Designing a nanobody against a clostridial iron-sulfur cluster assembly accessory protein

This site on an iron-sulfur cluster assembly accessory protein from Clostridia mixes aromatic rings with charged side chains and a glycine-rich loop. The chemical problem is to cover the greasy parts without stripping water from polar groups and leaving them unpartnered. All structures and outcomes here were computed, so they are plausible predictions that no experiment has checked.

Target sequence: MEFTFDEKAKNALNELIENSSEEYVRIKVFYGCGRPAYDLYPDFKSDEDEEVIISGIKFVVNKKDVRACNKLEIKYDKEVFNKGFYIRDLD

Starting nanobody: DVQLQESGGGSVQAGGSLTLSCTASGLTLFIYVMGWYRQAPGKERELIATITGVGYTYYKDSVQGRFIITRDNTGDNTKSTVTLQMNRLKPEDTAVYYCNTGDLRTQEQTWGQGTRVTVSS

Co-folded model of the target and the binder:
Amino acid sequence: MEFTFDEKAKNALNELIENSSEEYVRIKVFYGCGRPAYDLYPDFKSDEDEEVIISGIKFVVNKKDVRACNKLEIKYDKEVFNKGFYIRDLD
Amino acid sequence: DVQLQESGGGSVQAGGSLTLSCTASGLTLFIYVMGWYRQAPGKERELIATITGVGYTYYKDSVQGRFIITRDNTGDNTKSTVTLQMNRLKPEDTAVYYCNTGDLRTQEQTWGQGTRVTVSS
């Protein structure tokens, strides 16, 4: 799993975790027609998760979803509806 | 296409409470983030609260602990109602509040017409 993000997104991810009681950034995958949809939010790690650490940020993805999270770009703009984050599949 | 119906709002004195409601109808609503932006006179529109199809909530710091967003999905995920409970209202909460949906896959948004909220000192 390879996640890329610029300095704005990195700072926003650290702030998201700092303002939470959880220490992991969960990548949630939604399946349907076409490409998957992605969300992120603070969460716990469980035995059903795969962890990756990128630039000091701990990410968790359910093991069933690892293939859908091969190459993701995480972007941040404070005005974007999903708490400023959007995720693009690069694969 | 997503269709939105907004309700609620009005005028209250500082310290009071109001409830906003927004019903979205459309297909595959579980991938839509629903919530509110607000725009005060002379200011830019700002995101204040959202809730995802799985129930994750986000609040802007200025409303955290005072506003509560909830979401109820019905009709095989073809209809969702979100409710914003606004407590301990302050004059600085005076704004037009816009219901918004965002598609997590396409980033496309749908906007409500807006609901005026006025908080008197």

Numbering runs sequentially along each chain, not by an antibody scheme. Every mutation was in the nanobody and was made on the best design so far, the incumbent.

Round 1 tried Arg105→Gly in CDR3, where the arginine hydrogen-bonded to the backbone of target Cys33 and lay against Ala37. Predicted binding was weaker. Glycine only grazed Ala37, suggesting that the hold on this target loop mattered.

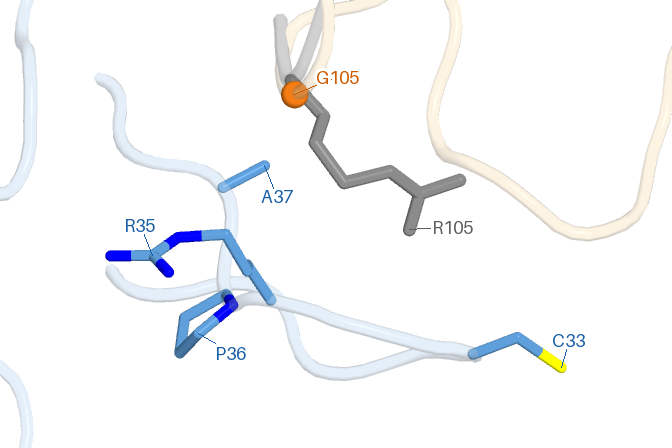
Arg105→Gly near target Cys33 and Ala37, with the old side chain gray, the new residue orange and the target blue. Only one of the repeated predictions is pictured each time, with dashes for its possible hydrogen bonds; the text counts only contacts that most of the models share.

Round 2 paired Val33→Gly + Asp103→Leu. The CDR1 valine rested on target Phe81 and Asn82, while the CDR3 aspartate brushed Phe81. Predicted affinity fell sharply. The nanobody could not be placed reliably, and the pairing left the cause unclear.

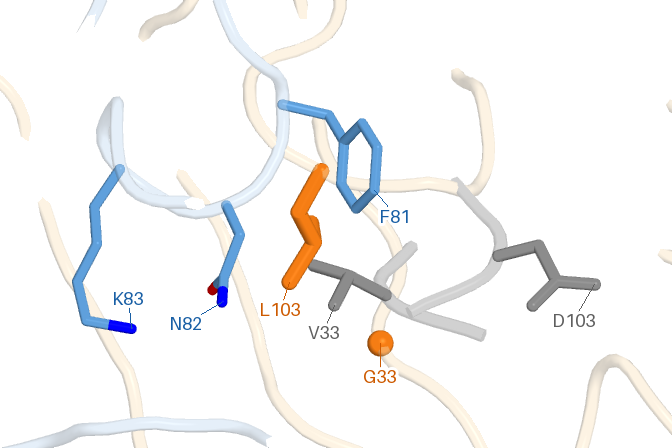
Val33→Gly + Asp103→Leu, overlaid on the incumbent's pose, near target Phe81 and Asn82.

Round 3 combined Phe30→Trp + Thr52→His + Tyr56→Phe + Gly102→Tyr. Nanobody Phe30 met the target's own Phe30, and Tyr56 covered target Tyr41, Pro42 and Lys83. Thr52 skimmed target Asp39 and Asn82, as Gly102 did Phe81. The variant scored far below the incumbent. No dependable binding mode emerged, perhaps because three enlarged residues crowded the interface.

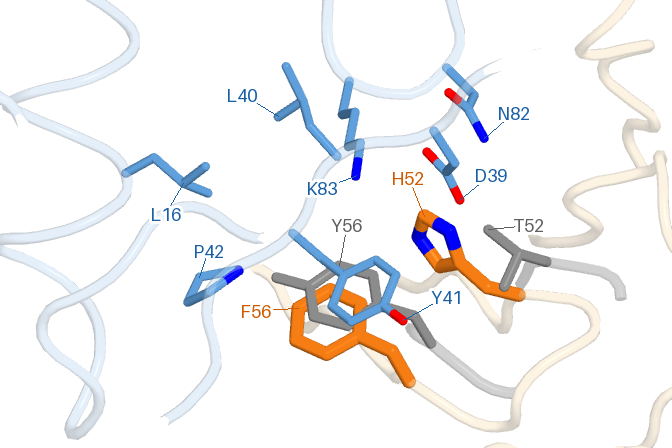
Thr52→His + Tyr56→Phe near target Asp39, Tyr41 and Pro42.

Round 4 tested Thr52→Asn, at the CDR2 threonine that just reached target Asp39 and Asn82. Predicted affinity rose, and this became the incumbent. Asn52 hydrogen-bonded to Asp39, its amide apparently giving the carboxylate a partner. Nanobody Leu104 also gained contact with target Phe81, although framework Leu47 left that ring and framework Tyr37 lost its backbone bonds to target Glu79 and Phe81.

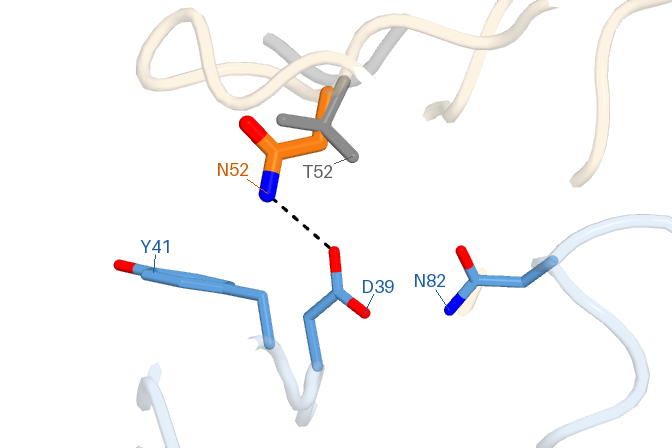
Thr52→Asn beside target Asp39, Tyr41 and Asn82.

Round 5 brought Phe30→Met + Gly53→Ser. The CDR1 ring leaned on target Phe30, and the CDR2 glycine had no consistent partner. Predicted binding was stronger, so both were kept. Met30 lightly touched target Phe30 and Tyr31, Ser53 grazed target Phe30, and nanobody Leu104 left Phe81. These faint contacts do not explain the gain.

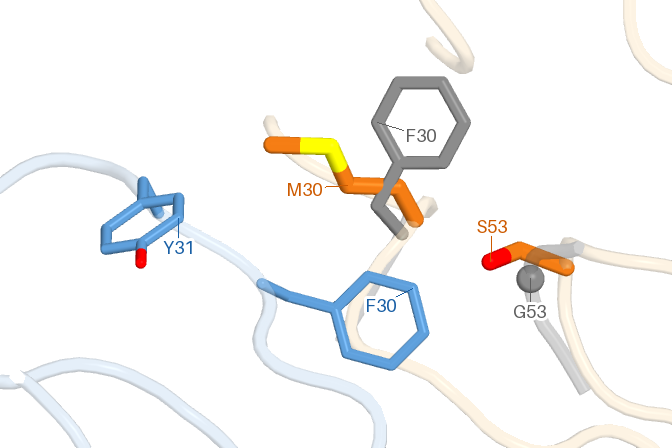
Phe30→Met + Gly53→Ser beside target Phe30 and Tyr31.

In round 6, Ile31→Leu reshaped a CDR1 side chain lying on target Phe30 and Ala37. It scored about level with the incumbent, which stayed. Leucine held only Phe30, while nanobody Arg105 picked up Ala37 and lost a backbone bond it had acquired to target Arg35. The shifts may have roughly cancelled.

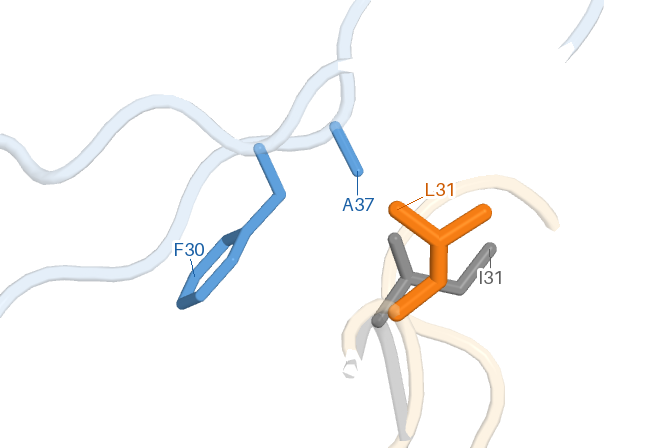
Ile31→Leu near target Phe30 and Ala37.

Round 7 tried Thr28→Ile + Asp103→Asn. The CDR1 threonine made no lasting contact, and the aspartate sat at the edge of target Phe81. Predicted affinity was essentially unchanged, and neither was adopted. The contacts also stayed the same, so the charge at position 103 seemed dispensable.

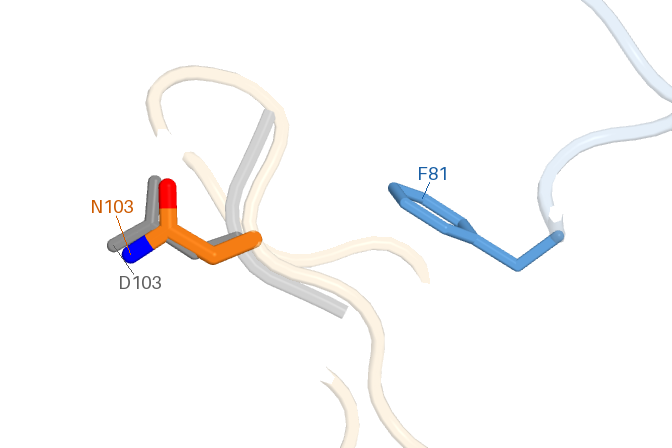
Asp103→Asn beside target Phe81.

Round 8 introduced Val54→Thr + Leu104→Tyr. The CDR2 valine contacted target Tyr41, and the CDR3 leucine sat against target Phe30 and Asp39. Predicted binding was much weaker, with no trustworthy placement. Tyrosine may have been too bulky, or threonine too polar.

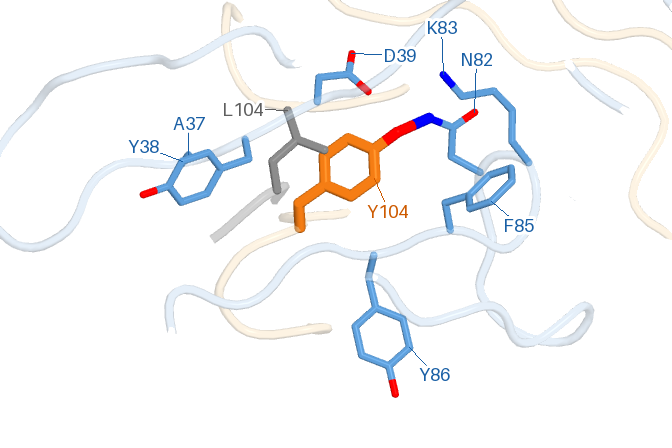
Leu104→Tyr among target Ala37, Asp39 and Asn82.

Round 9 changed only that leucine over target Phe30 and Asp39, with Leu104→Ile. Predicted affinity fell steeply. Isoleucine kept Phe30 and reached target Ala37 and Phe81, but lost Asp39. As the two residues are isomers, branching next to the backbone probably fitted this spot poorly.

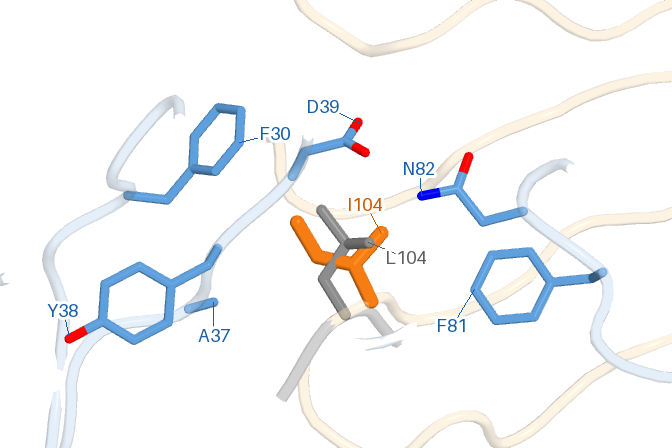
Leu104→Ile among target Phe30, Ala37, Asp39 and Phe81.

Round 10 isolated Asp103→Leu, replacing the aspartate that brushed target Phe81. It scored far below the incumbent and could not be positioned with confidence. This mutation could therefore have sufficed to sink round 2. Since asparagine was tolerated, CDR3 may need a polar residue here to hold its shape.

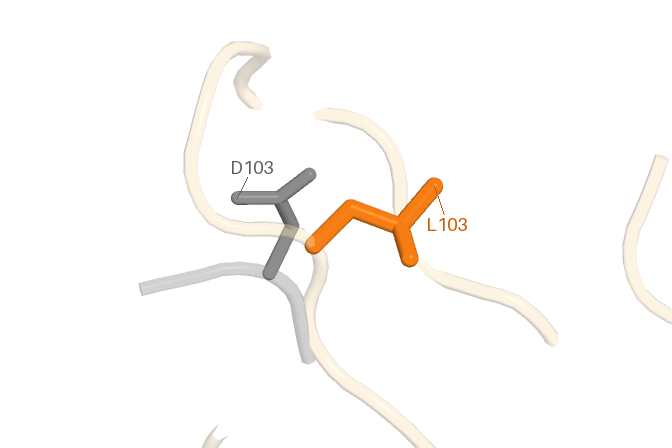
Asp103→Leu overlaid on the incumbent's pose, with no target residue near enough to draw.

Round 11 combined Thr28→Ile + Ile31→Phe + Asp103→Asn + Arg105→Gln. Thr28 had no regular partner, Ile31 lay on target Phe30 and Ala37, Asp103 grazed target Phe81, and Arg105 bonded to the backbone of target Cys33 and Arg35. Predicted binding was stronger, and all four were carried forward.

Ile28 now met target Cys33, and the broader Phe31 spanned target Phe30, Tyr31, Gly32 and Ala37. Gln105 kept both backbone bonds without a charge, Asn103 still grazed Phe81, and nanobody Val33 lost target Asn82. Fuller coverage of the loop is a plausible reason, though no single mutation can be credited.

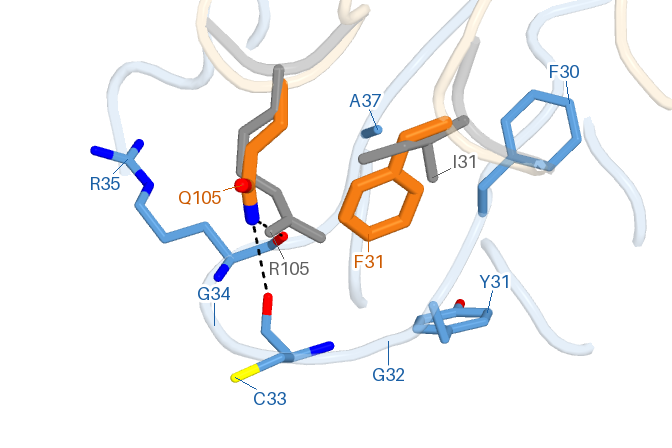
Ile31→Phe + Arg105→Gln along target Phe30, Tyr31, Cys33 and Arg35.

Round 12 tested Tyr56→Leu + Gln109→Ile. The CDR2 tyrosine stretched across target Tyr41, Pro42 and Lys83, and the CDR3 glutamine rested on target Phe81. There was a large fall in predicted affinity. Leu56 retained only Tyr41, while Ile109 stayed on Phe81. Nanobody Ile28, Phe31 and Val54 lost target Cys33, Gly32 and Phe30 respectively, which a new bond from Gln107 to the target Ile87 backbone apparently could not offset.

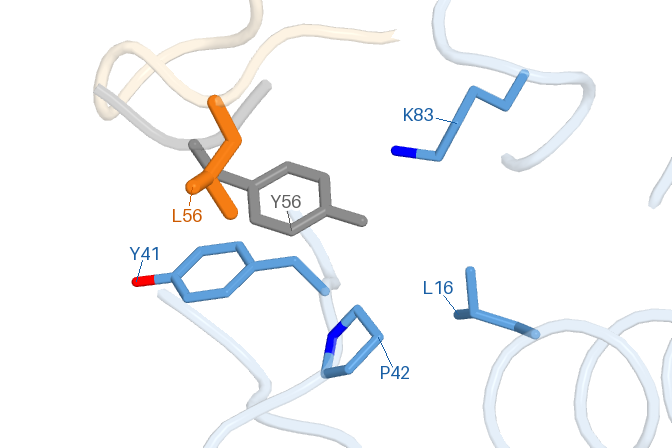
Tyr56→Leu near target Tyr41, Pro42 and Lys83.

Round 13 made Phe31→Gln + Tyr56→Ile + Tyr58→Phe + Asn103→Ser. Phe31 covered target Phe30 through Gly32 and Ala37, Tyr56 had its usual partners, Tyr58 leaned on target Lys83, and Asn103 skimmed Phe81. The variant scored below the incumbent. Gln31 kept only Ala37 and Ile56 only Tyr41, while the other two positions held their contacts. The missing rings at 31 and 56 were the likeliest cause.

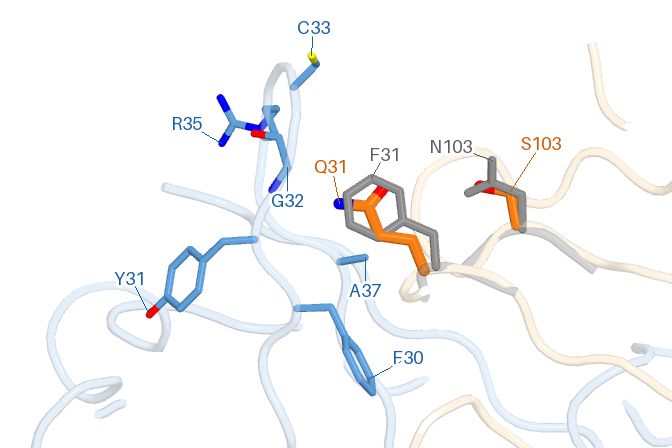
Phe31→Gln + Asn103→Ser with target Phe30, Tyr31 and Ala37.

In round 14, Tyr56→Met alone replaced the ring spanning target Tyr41, Pro42 and Lys83. Predicted binding was weaker. Methionine reached just Tyr41, which nanobody Val54 lost, although Val33 regained target Asn82. A flexible chain seemed unable to cover this patch as a flat ring did.

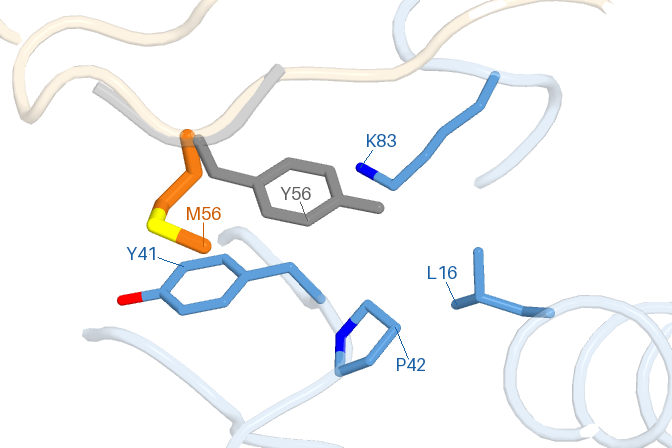
Tyr56→Met beside target Tyr41, Pro42 and Lys83.

Round 15 tried Thr50→Arg + Tyr56→Arg, changing that same tyrosine and a CDR2 threonine in slight contact with target Phe81. Predicted affinity fell a long way. Arg50 formed a salt bridge with target Asp39 and a hydrogen bond to Asn82, but sat near the positive Lys83. Arg56 touched target Tyr41 and bonded to the Pro42 backbone, while nanobody Ile28 lost Cys33. Repulsion, the cost of dehydrating the charges and the lost ring may have outweighed the new bonds.

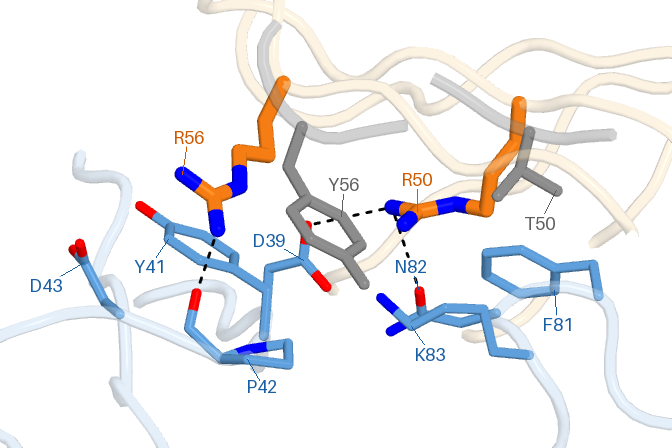
Thr50→Arg + Tyr56→Arg among target Asp39, Tyr41, Asn82 and Lys83.

Round 16 combined Ser53→Asn + Tyr56→Phe + Gly102→Arg + Leu104→Ile. Ser53 and Gly102 brushed target Phe30 and Phe81 respectively, Tyr56 covered its patch, and Leu104 contacted target Phe30, Asp39 and Asn82. Predicted binding was far weaker, and the arrangement of the complex was uncertain. Ile104 was a suspect after round 9, but the others could have contributed.

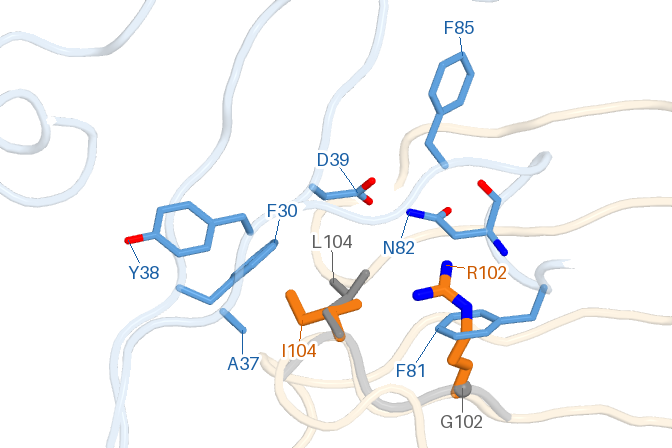
Gly102→Arg + Leu104→Ile, overlaid on the incumbent's pose, near target Phe30, Asp39 and Phe81.

The best design came from round 11 and scored far above the start. It carried Thr28→Ile + Phe30→Met + Ile31→Phe + Thr52→Asn + Gly53→Ser + Asp103→Asn + Arg105→Gln, and its interface was predicted with confidence.

Final nanobody: DVQLQESGGGSVQAGGSLTLSCTASGLILMFYVMGWYRQAPGKERELIATINSVGYTYYKDSVQGRFIITRDNTGDNTKSTVTLQMNRLKPEDTAVYYCNTGNLQTQEQTWGQGTRVTVSS

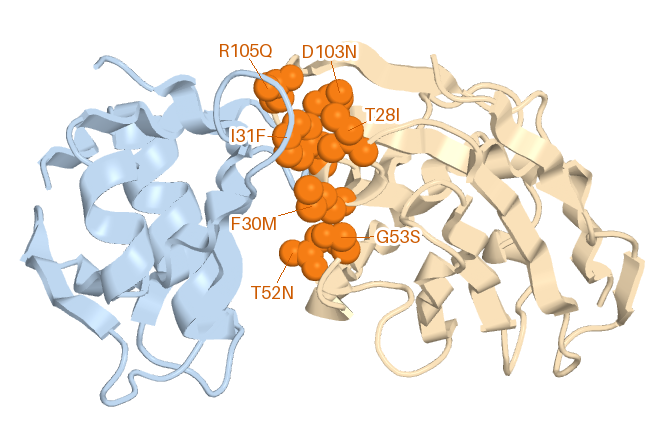
The final complex, with the target pale blue, the nanobody pale orange and the mutated side chains as orange spheres.

The predictions favor broad nonpolar contact supported by neutral hydrogen-bond donors. That means an aromatic ring at nanobody position 31 over target Phe30 and the adjoining loop, tyrosine at 56 across target Tyr41, Pro42 and Lys83, and leucine at 104. Amides suit position 52, facing target Asp39, and position 105, facing the loop backbone. Around these, nanobody Ile28, Val54 and Tyr58 add packing, while Val33, Gln107 and Gln109 surround target Phe81. The predictions disfavor non-aromatic residues at 56, isoleucine at 104, leucine at 103, glycine at 105, and paired arginines at 50 and 56 near target Lys83.